# Substitutions in a nanobody against a DUF3168 domain-containing protein

The target was a DUF3168 domain-containing protein: MDMFKITTEVRALLLDNPNIVSLIEDKIFPVIAPESTEGDFITYQRDGYKQVYTKYGVADQIPYVNVVAVSDDYNRNQELAVLIYDTLSGDFRNPDIHIQLEDSTEDFIDGKFIQILQFSIQQK

The starting nanobody, numbered sequentially along its chain, was: QLQLVESGGGLVQAGGSLRLSCTASGSTSRMGWFRQGPGKEREFVAYINLGGGIIYYADSVKGRFTISRDNAKNTLYLQMNSLKSEDTAVYYCAAFSDDPYASLVWGKGTRVTVSS

Predicted complex (target, then binder):
């Protein structure tokens, strides 16, 4: 599996959650949303890549993906963040991966509330 | 370019049934039904993934509507039973793309009118 392309799998997982689709339809974009985007949306971006070492060398390689919920309402923004967390946390098959939340922050940019969730993704 | 054509709408009395169909011009992935009632925003009705293993319904239609698909025919179905006046709407078929920059593909809609 090409870990640089793992974000395609992240988007697929989000689309497979009907609770997300019912709120934002297909508004799940890599890196930046189109300027015309209205309402709540999600962006995602690979934002880090670490190697795990032992005394015998590189043991694992771990991409980090930021998944960002954007809303004009704080409560809806938190609800969307919870959905992202619940959707992406855990073990998955095809590809066989483990996704774990590593950090979460809030922000407010250009009149929008933002939840930034950083996940690590490990191949099992 | 993918095109979706709905059919099966019409006038039906409350308590009756209708079956909507949506034929796609090519291969599709995740699909759904949405509807827009008079003076209302478009709302979600039902959703199905490619394999049929993930199916979801809006609370207002659960137990009365059934979504299904026949991938050999590129056709999505919505069986609507026990119809109520509040089900009156234009029903839209939607296809989700694996390409994040490709917009949802919408059909032109089929009108369902439920009379009392």
């Amino acid at each position: 599996m090409d870990m640089f392309k793992i974000t395609t799998e992240v988007r697929a997982l989000l689309l497979d959650n009907p609770n997300i689709v019912s709120l934002i339809e297909d508004k799940i974009f890599p890196v930046i949303a189109p300027e015309s985007t209205e309402g709540d949306f999600i962006t995602y971006q690979r934002d880090g890549y670490k190697q795990v070492y032992t005394k015998y060398g590189v043991a694992d390689q771990i991409p980090y993906v930021n998944v960002v919920a954007v809303s004009d309402d704080y409560n809806r923004n938190q609800e969307l963040a919870v959905l992202i967390y619940d959707t992406l946390s855990g073990d998955f098959r095809n590809p066989d991966i483990h996704i774990q939340l590593e950090d979460s922050t809030e922000d407010f940019i250009d009149g929008k509330f933002i939840q930034i969730l950083q996940f690590s993704i490990q191949q099992k | 370019q993918l095109q979706l054509v709905e059919s099966g709408g019409g006038l039906v009395q409350a308590g009756g049934s209708l079956r909507l169909s949506c034929t796609a011009s090519g291969s599709t992935s995740r699909m759904g039904w949405f509807r827009q009632g008079p003076g209302k925003e478009r709302e979600f009705v039902a959703y199905i993934n490619l394999g049929g293993g993930i199916i979801y319904y809006a609370d207002s239609v659960k137990g009365r509507f059934t979504i299904s698909r026949d991938n050999a025919k590129n056709t999505l179905y919505l069986q609507m039973n026990s119809l109520k006046s509040e089900d009156t709407a234009v029903y839209y078929c939607a296809a989700f793309s694996d390409d994040p920059y490709a917009s949802l593909v919408w059909g032109k809609g089929t009108r369902v009118t439920v009379s009392s």

All structures and binding outcomes here were computed, and none was measured.

## F96->R/P100->M

Introducing F96->R/P100->M into the binder sharply lowered its predicted affinity. F96 had rested against the target's V21, E25 and D26, and P100 against its R11 and P30. The mutant could not be placed reliably, so neither substitution could be singled out.

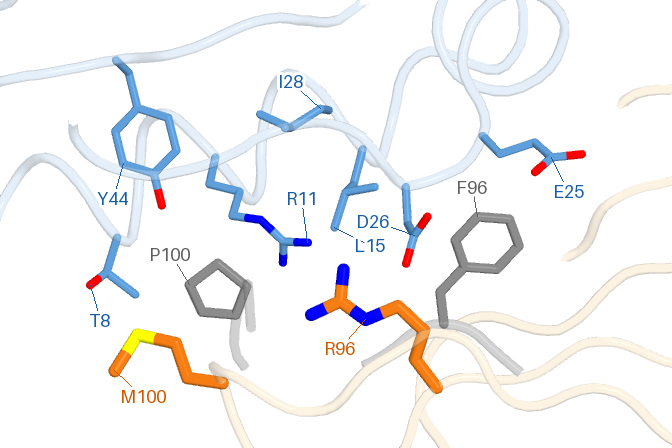
F96->R/P100->M overlaid on the earlier pose, with old side chains gray, new ones orange and target residues, including R11, E25 and D26, blue. Throughout, dashed lines are the polar contacts of just the one model drawn; only those that persist from model to model count as bonds in the text.

## R30->K/Y101->F

Carrying R30->K/Y101->F, the nanobody was predicted to bind more strongly and became the running best. K30 kept the salt bridge to target D16 and the contact with L15, and added packing against D16. F101, lacking tyrosine's hydroxyl, gave up a hydrogen bond to the backbone of target P30 but lay against both P30 and R11.

Nearby, binder Y47 shifted from target V21 to D16 and P18, and binder F34 replaced F44 against target S22. This mutant alone could not show which substitution helped.

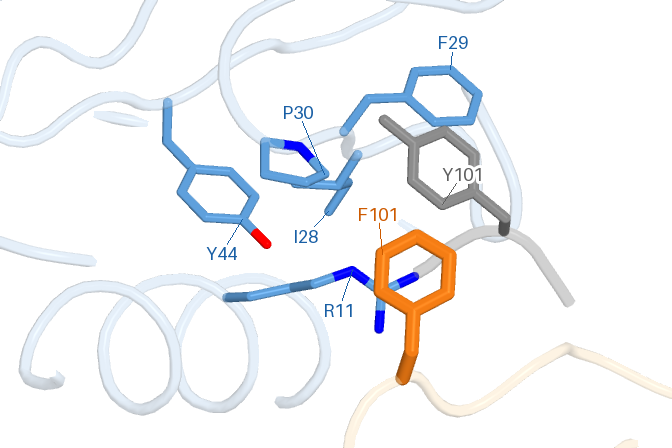
Y101->F near target R11 and P30, with the old binder overlaid on the new pose.

## F101->Y

Judged against the running best, F101->Y greatly diminished predicted binding. The phenyl ring had touched target R11 and P30, and restoring its hydroxyl left no dependable pose to explain the drop. Alongside binder K30, at least, phenylalanine was preferred, which suggested it had contributed to the previous gain.

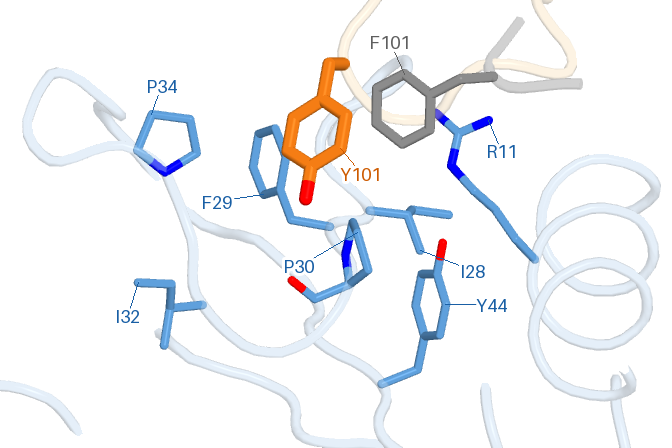
F101->Y overlaid on the earlier pose, near target R11, I28 and P30.

## Y47->F

Introducing Y47->F lowered the binder's modelled affinity. Y47 had hydrogen-bonded to the backbone of target L15 while leaning on D16 and P18. Phenylalanine retained only the P18 contact, and binder F96 lost touch with target D26. Since only the hydroxyl was removed, its hydrogen bond probably helped seat the ring.

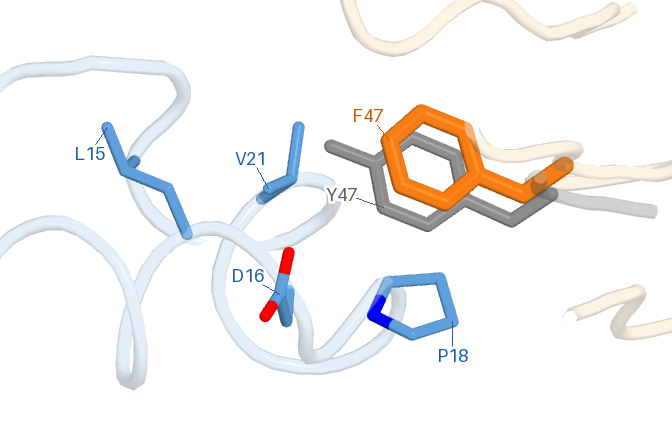
Y47->F beside target L15, D16 and P18.

## Y47->L

With Y47->L, the nanobody was expected to be a far weaker binder than the running best. Leucine touched target D16 but lost P18 and the bond to L15. Other contacts rearranged, with binder S97 replacing A102 as a hydrogen-bond partner for target R11. The larger penalty than with phenylalanine suggested that the ring mattered as well as the hydroxyl.

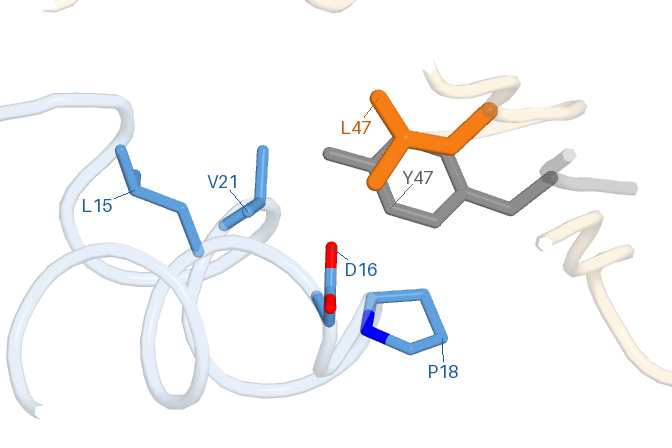
Y47->L with target L15, D16, P18 and V21.

## K30->N/Y56->R

Compared with the running best, K30->N/Y56->R gave much poorer computed binding. K30 had paired with target D16 and Y56 had covered target P18, but no trustworthy complex emerged for the mutant. Short, neutral asparagine cannot form a salt bridge, and arginine may suit a proline surface less well than a ring does. Either could have been responsible.

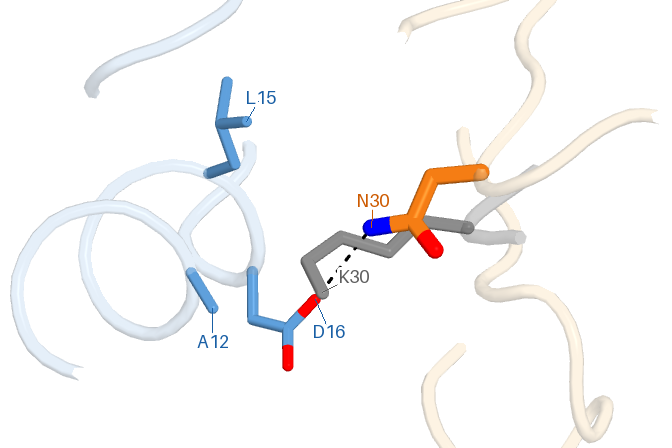
K30->N beside target A12, L15 and D16.

## F96->I/F101->I

Introducing F96->I/F101->I cut predicted affinity steeply. In the running best, F96 sat against target L15, V21 and D26, and F101 against target R11 and P30. The mutant's placement was uncertain. Isoleucine is also hydrophobic but is smaller and branched, so at least one site may have needed the reach of a flat ring.

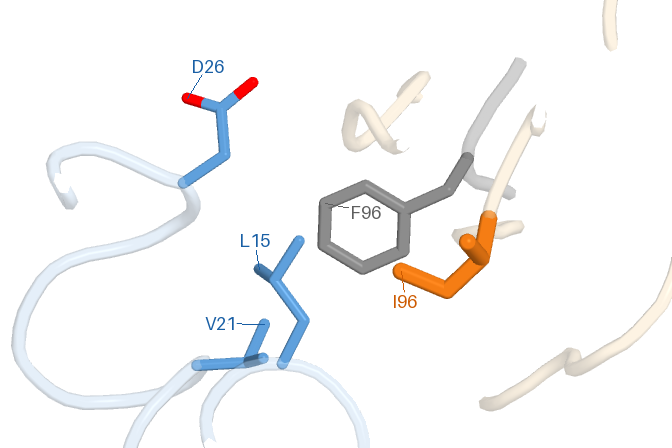
F96->I among target L15, V21 and D26.

## Y56->V/F101->Q

Carrying Y56->V/F101->Q, the binder was modelled as much weaker than the running best. Each ring had met a target proline, Y56 at P18 and F101 at P30. Aromatic faces pack well against proline, and small valine or polar glutamine may have been poor stand-ins, though there was no reliable pose to check.

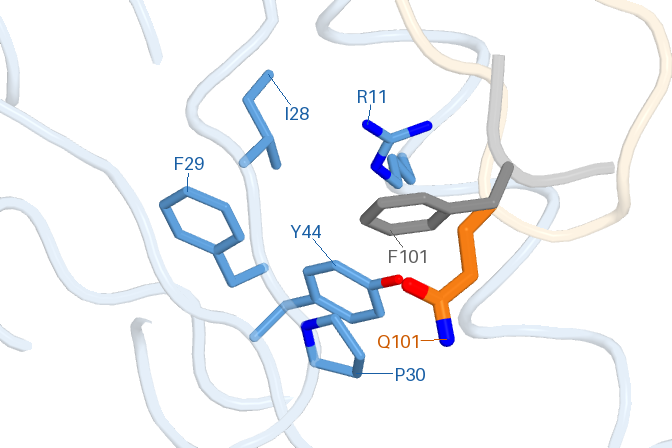
F101->Q near target R11 and P30.

## A102->Y/L104->Y

Judged against the running best, A102->Y/L104->Y severely reduced predicted binding. A102 had hydrogen-bonded through its backbone to target R11. L104 had done likewise to target D26, while resting against E25 and D26. Bulkier side chains might have disturbed these close approaches, but the new contacts could not be established.

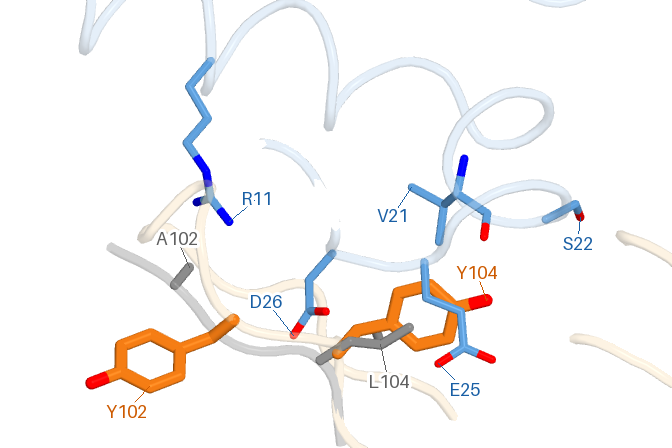
A102->Y/L104->Y overlaid on the earlier pose, near target R11, E25 and D26.

## A102->P

Introducing A102->P raised the binder's predicted affinity, and this mutant became the running best. The backbone hydrogen bond to target R11 persisted and no new contact appeared, so contacts did not explain the gain. Proline restricts backbone motion while its carbonyl can still accept a hydrogen bond, so it may have steadied the loop in its binding shape.

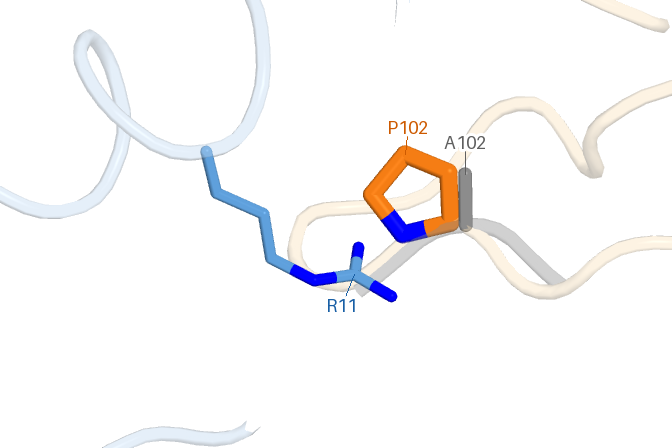
A102->P beside target R11.

## Y56->K/P102->K

With Y56->K/P102->K, the nanobody was expected to bind far more weakly than the running best. The substitutions removed the ring on target P18 and the proline next to target R11, and no convincing pose remained. Lost packing, a looser loop or repulsion between lysine and R11 could each have contributed.

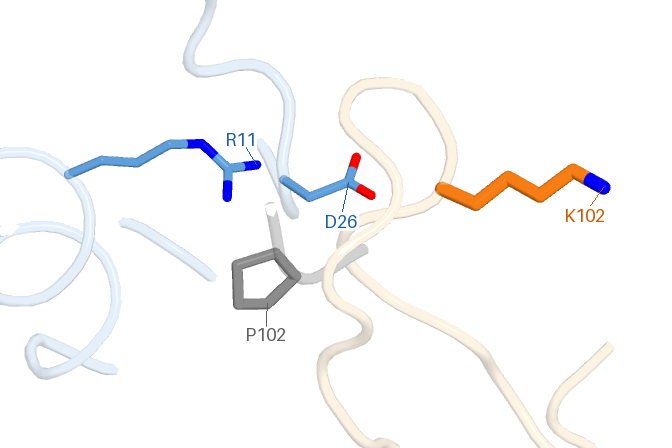
P102->K overlaid on the earlier pose, near target R11 and D26.

## Y47->M

Relative to the running best, Y47->M diminished computed binding. Methionine touched target V21, giving up tyrosine's bond to the L15 backbone and its contacts with D16 and P18. Binder F44 also moved from target P18 to S22, and binder K30 lost target L15. A flexible hydrophobic chain apparently could not replace a ring tipped with a hydrogen-bond donor.

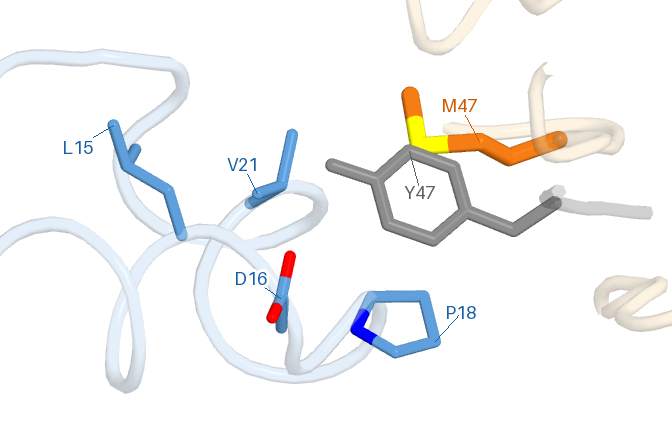
Y47->M among target L15, D16, P18 and V21.

## K30->R/P100->D

Introducing K30->R/P100->D increased modelled affinity, and both substitutions were carried forward. The restored arginine kept the salt bridge to target D16 and the L15 contact, and added a hydrogen bond to the backbone of target A12. Binder P102 also gained contact with L15.

D100, like the proline before it, only grazed target T8. Arginine's extra bond offered a plausible explanation, but the starting design's R30 had lacked that bond, and the two substitutions were not tested separately.

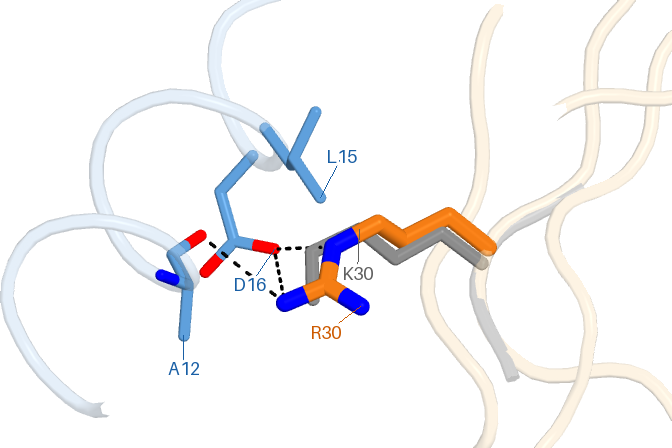
K30->R beside target A12, L15 and D16.

## Y47->M/L104->N

Carrying Y47->M/L104->N, the binder was predicted to be far weaker than the running best, and its position on the target was unresolved. Methionine at 47 had already cost the bond to target L15 when tried alone. Polar asparagine may also have lost leucine's packing against target E25 and D26, though its share was unknown.

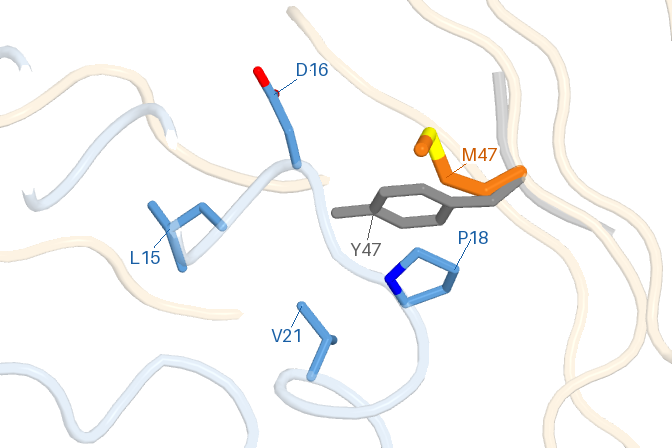
Y47->M overlaid on the earlier pose, near target L15, D16 and P18.

## F101->Y alongside R30, D100 and P102

Judged against the running best, F101->Y made little difference to predicted binding, and F101 was retained. Tyrosine kept the contacts with target R11 and P30 and added a hydrogen bond to the backbone of target I28, with no evident benefit. The same substitution had been very costly earlier, so its effect appeared to depend on the binder's residues at 30, 100 or 102.

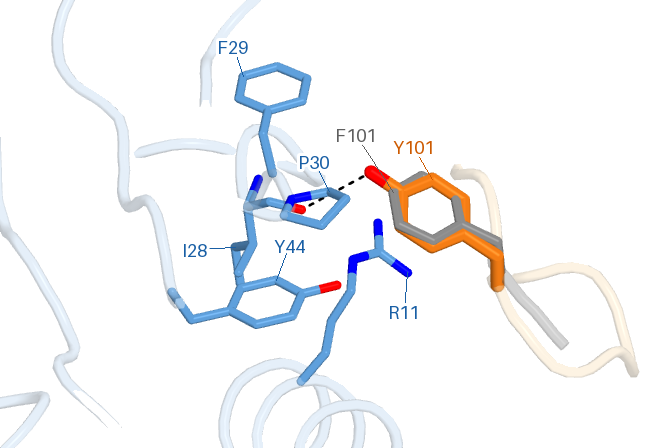
F101->Y with target R11, I28 and P30.

## F96->Y/P102->R

Introducing F96->Y/P102->R greatly lowered computed affinity. F96 had contacted target L15, V21 and D26, while P102 had met target R11 and L15. With no credible pose, the cause stayed open: a hydroxyl may have fitted the partly nonpolar patch poorly, or arginine may have loosened the loop and repelled R11.

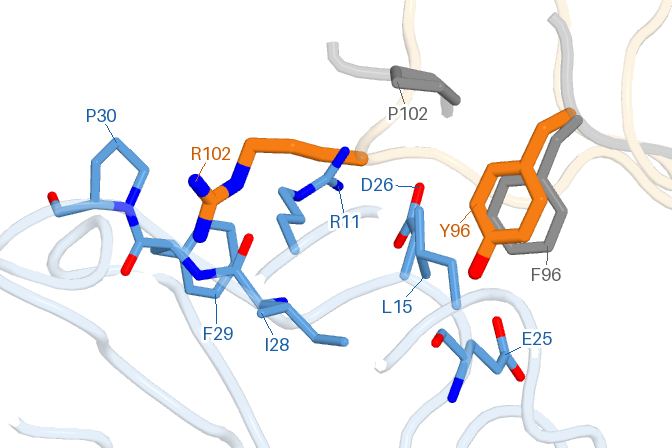
F96->Y/P102->R overlaid on the earlier pose, near target R11, L15 and D26.

## Y47->V/Y56->V

With Y47->V/Y56->V, the nanobody was expected to be a much weaker binder than the running best. Both tyrosines had lain against target P18, and Y47 had also bonded to the target's L15 backbone. The mutant could not be positioned with confidence, but valine probably lacked the reach for that packing and had no hydroxyl to offer.

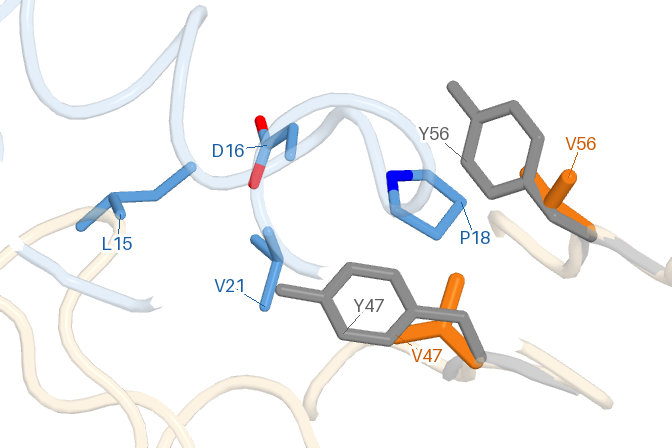
Y47->V/Y56->V overlaid on the earlier pose, near target L15, D16 and P18.

## The final design

The best design overall came from the K30->R/P100->D mutant: QLQLVESGGGLVQAGGSLRLSCTASGSTSRMGWFRQGPGKEREFVAYINLGGGIIYYADSVKGRFTISRDNAKNTLYLQMNSLKSEDTAVYYCAAFSDDDFPSLVWGKGTRVTVSS

It differed from the start by P100->D/Y101->F/A102->P, since position 30 had returned to arginine. Its predicted binding was far better than the starting design's, and its interface was modelled with confidence.

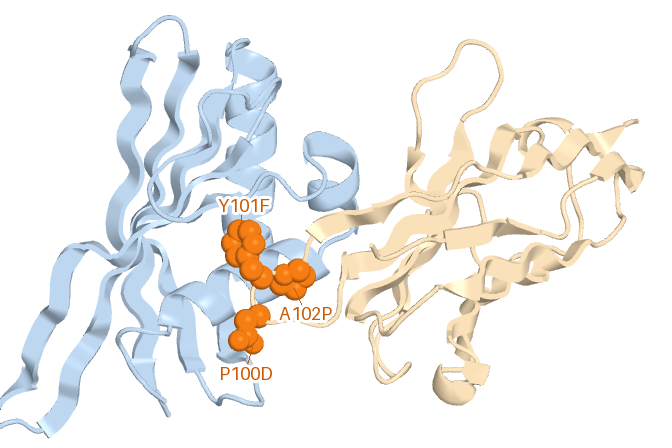
The final complex, with the target pale blue, the binder pale orange and the side chains changed by P100->D/Y101->F/A102->P as orange spheres.

## What this target wants from a binder

The predictions favored aromatic side chains across the interface. The clearest case was binder Y47, whose ring met target D16 and P18 and whose hydroxyl reached the L15 backbone. Binder F101 suited target R11 and P30, with tyrosine tolerated in only one of two backgrounds. Binder Y56 on target P18 and binder F96 on target L15 and V21 also looked valuable, although they were only changed in double mutants.

Around those rings, the favored design met the target's acids with positive charges, pairing binder R30 with D16 and binder R42 with E25. Binder L104 supplied packing and a backbone bond at target D26, and binder W106 hydrogen-bonded to target E25, though R42 and W106 were never varied. Proline was preferred at binder position 102, perhaps for its rigidity.

The predictions argued against replacing Y47 with phenylalanine, leucine or methionine. They also disfavored every pair of substitutions that removed an interface aromatic or put a large side chain at 102.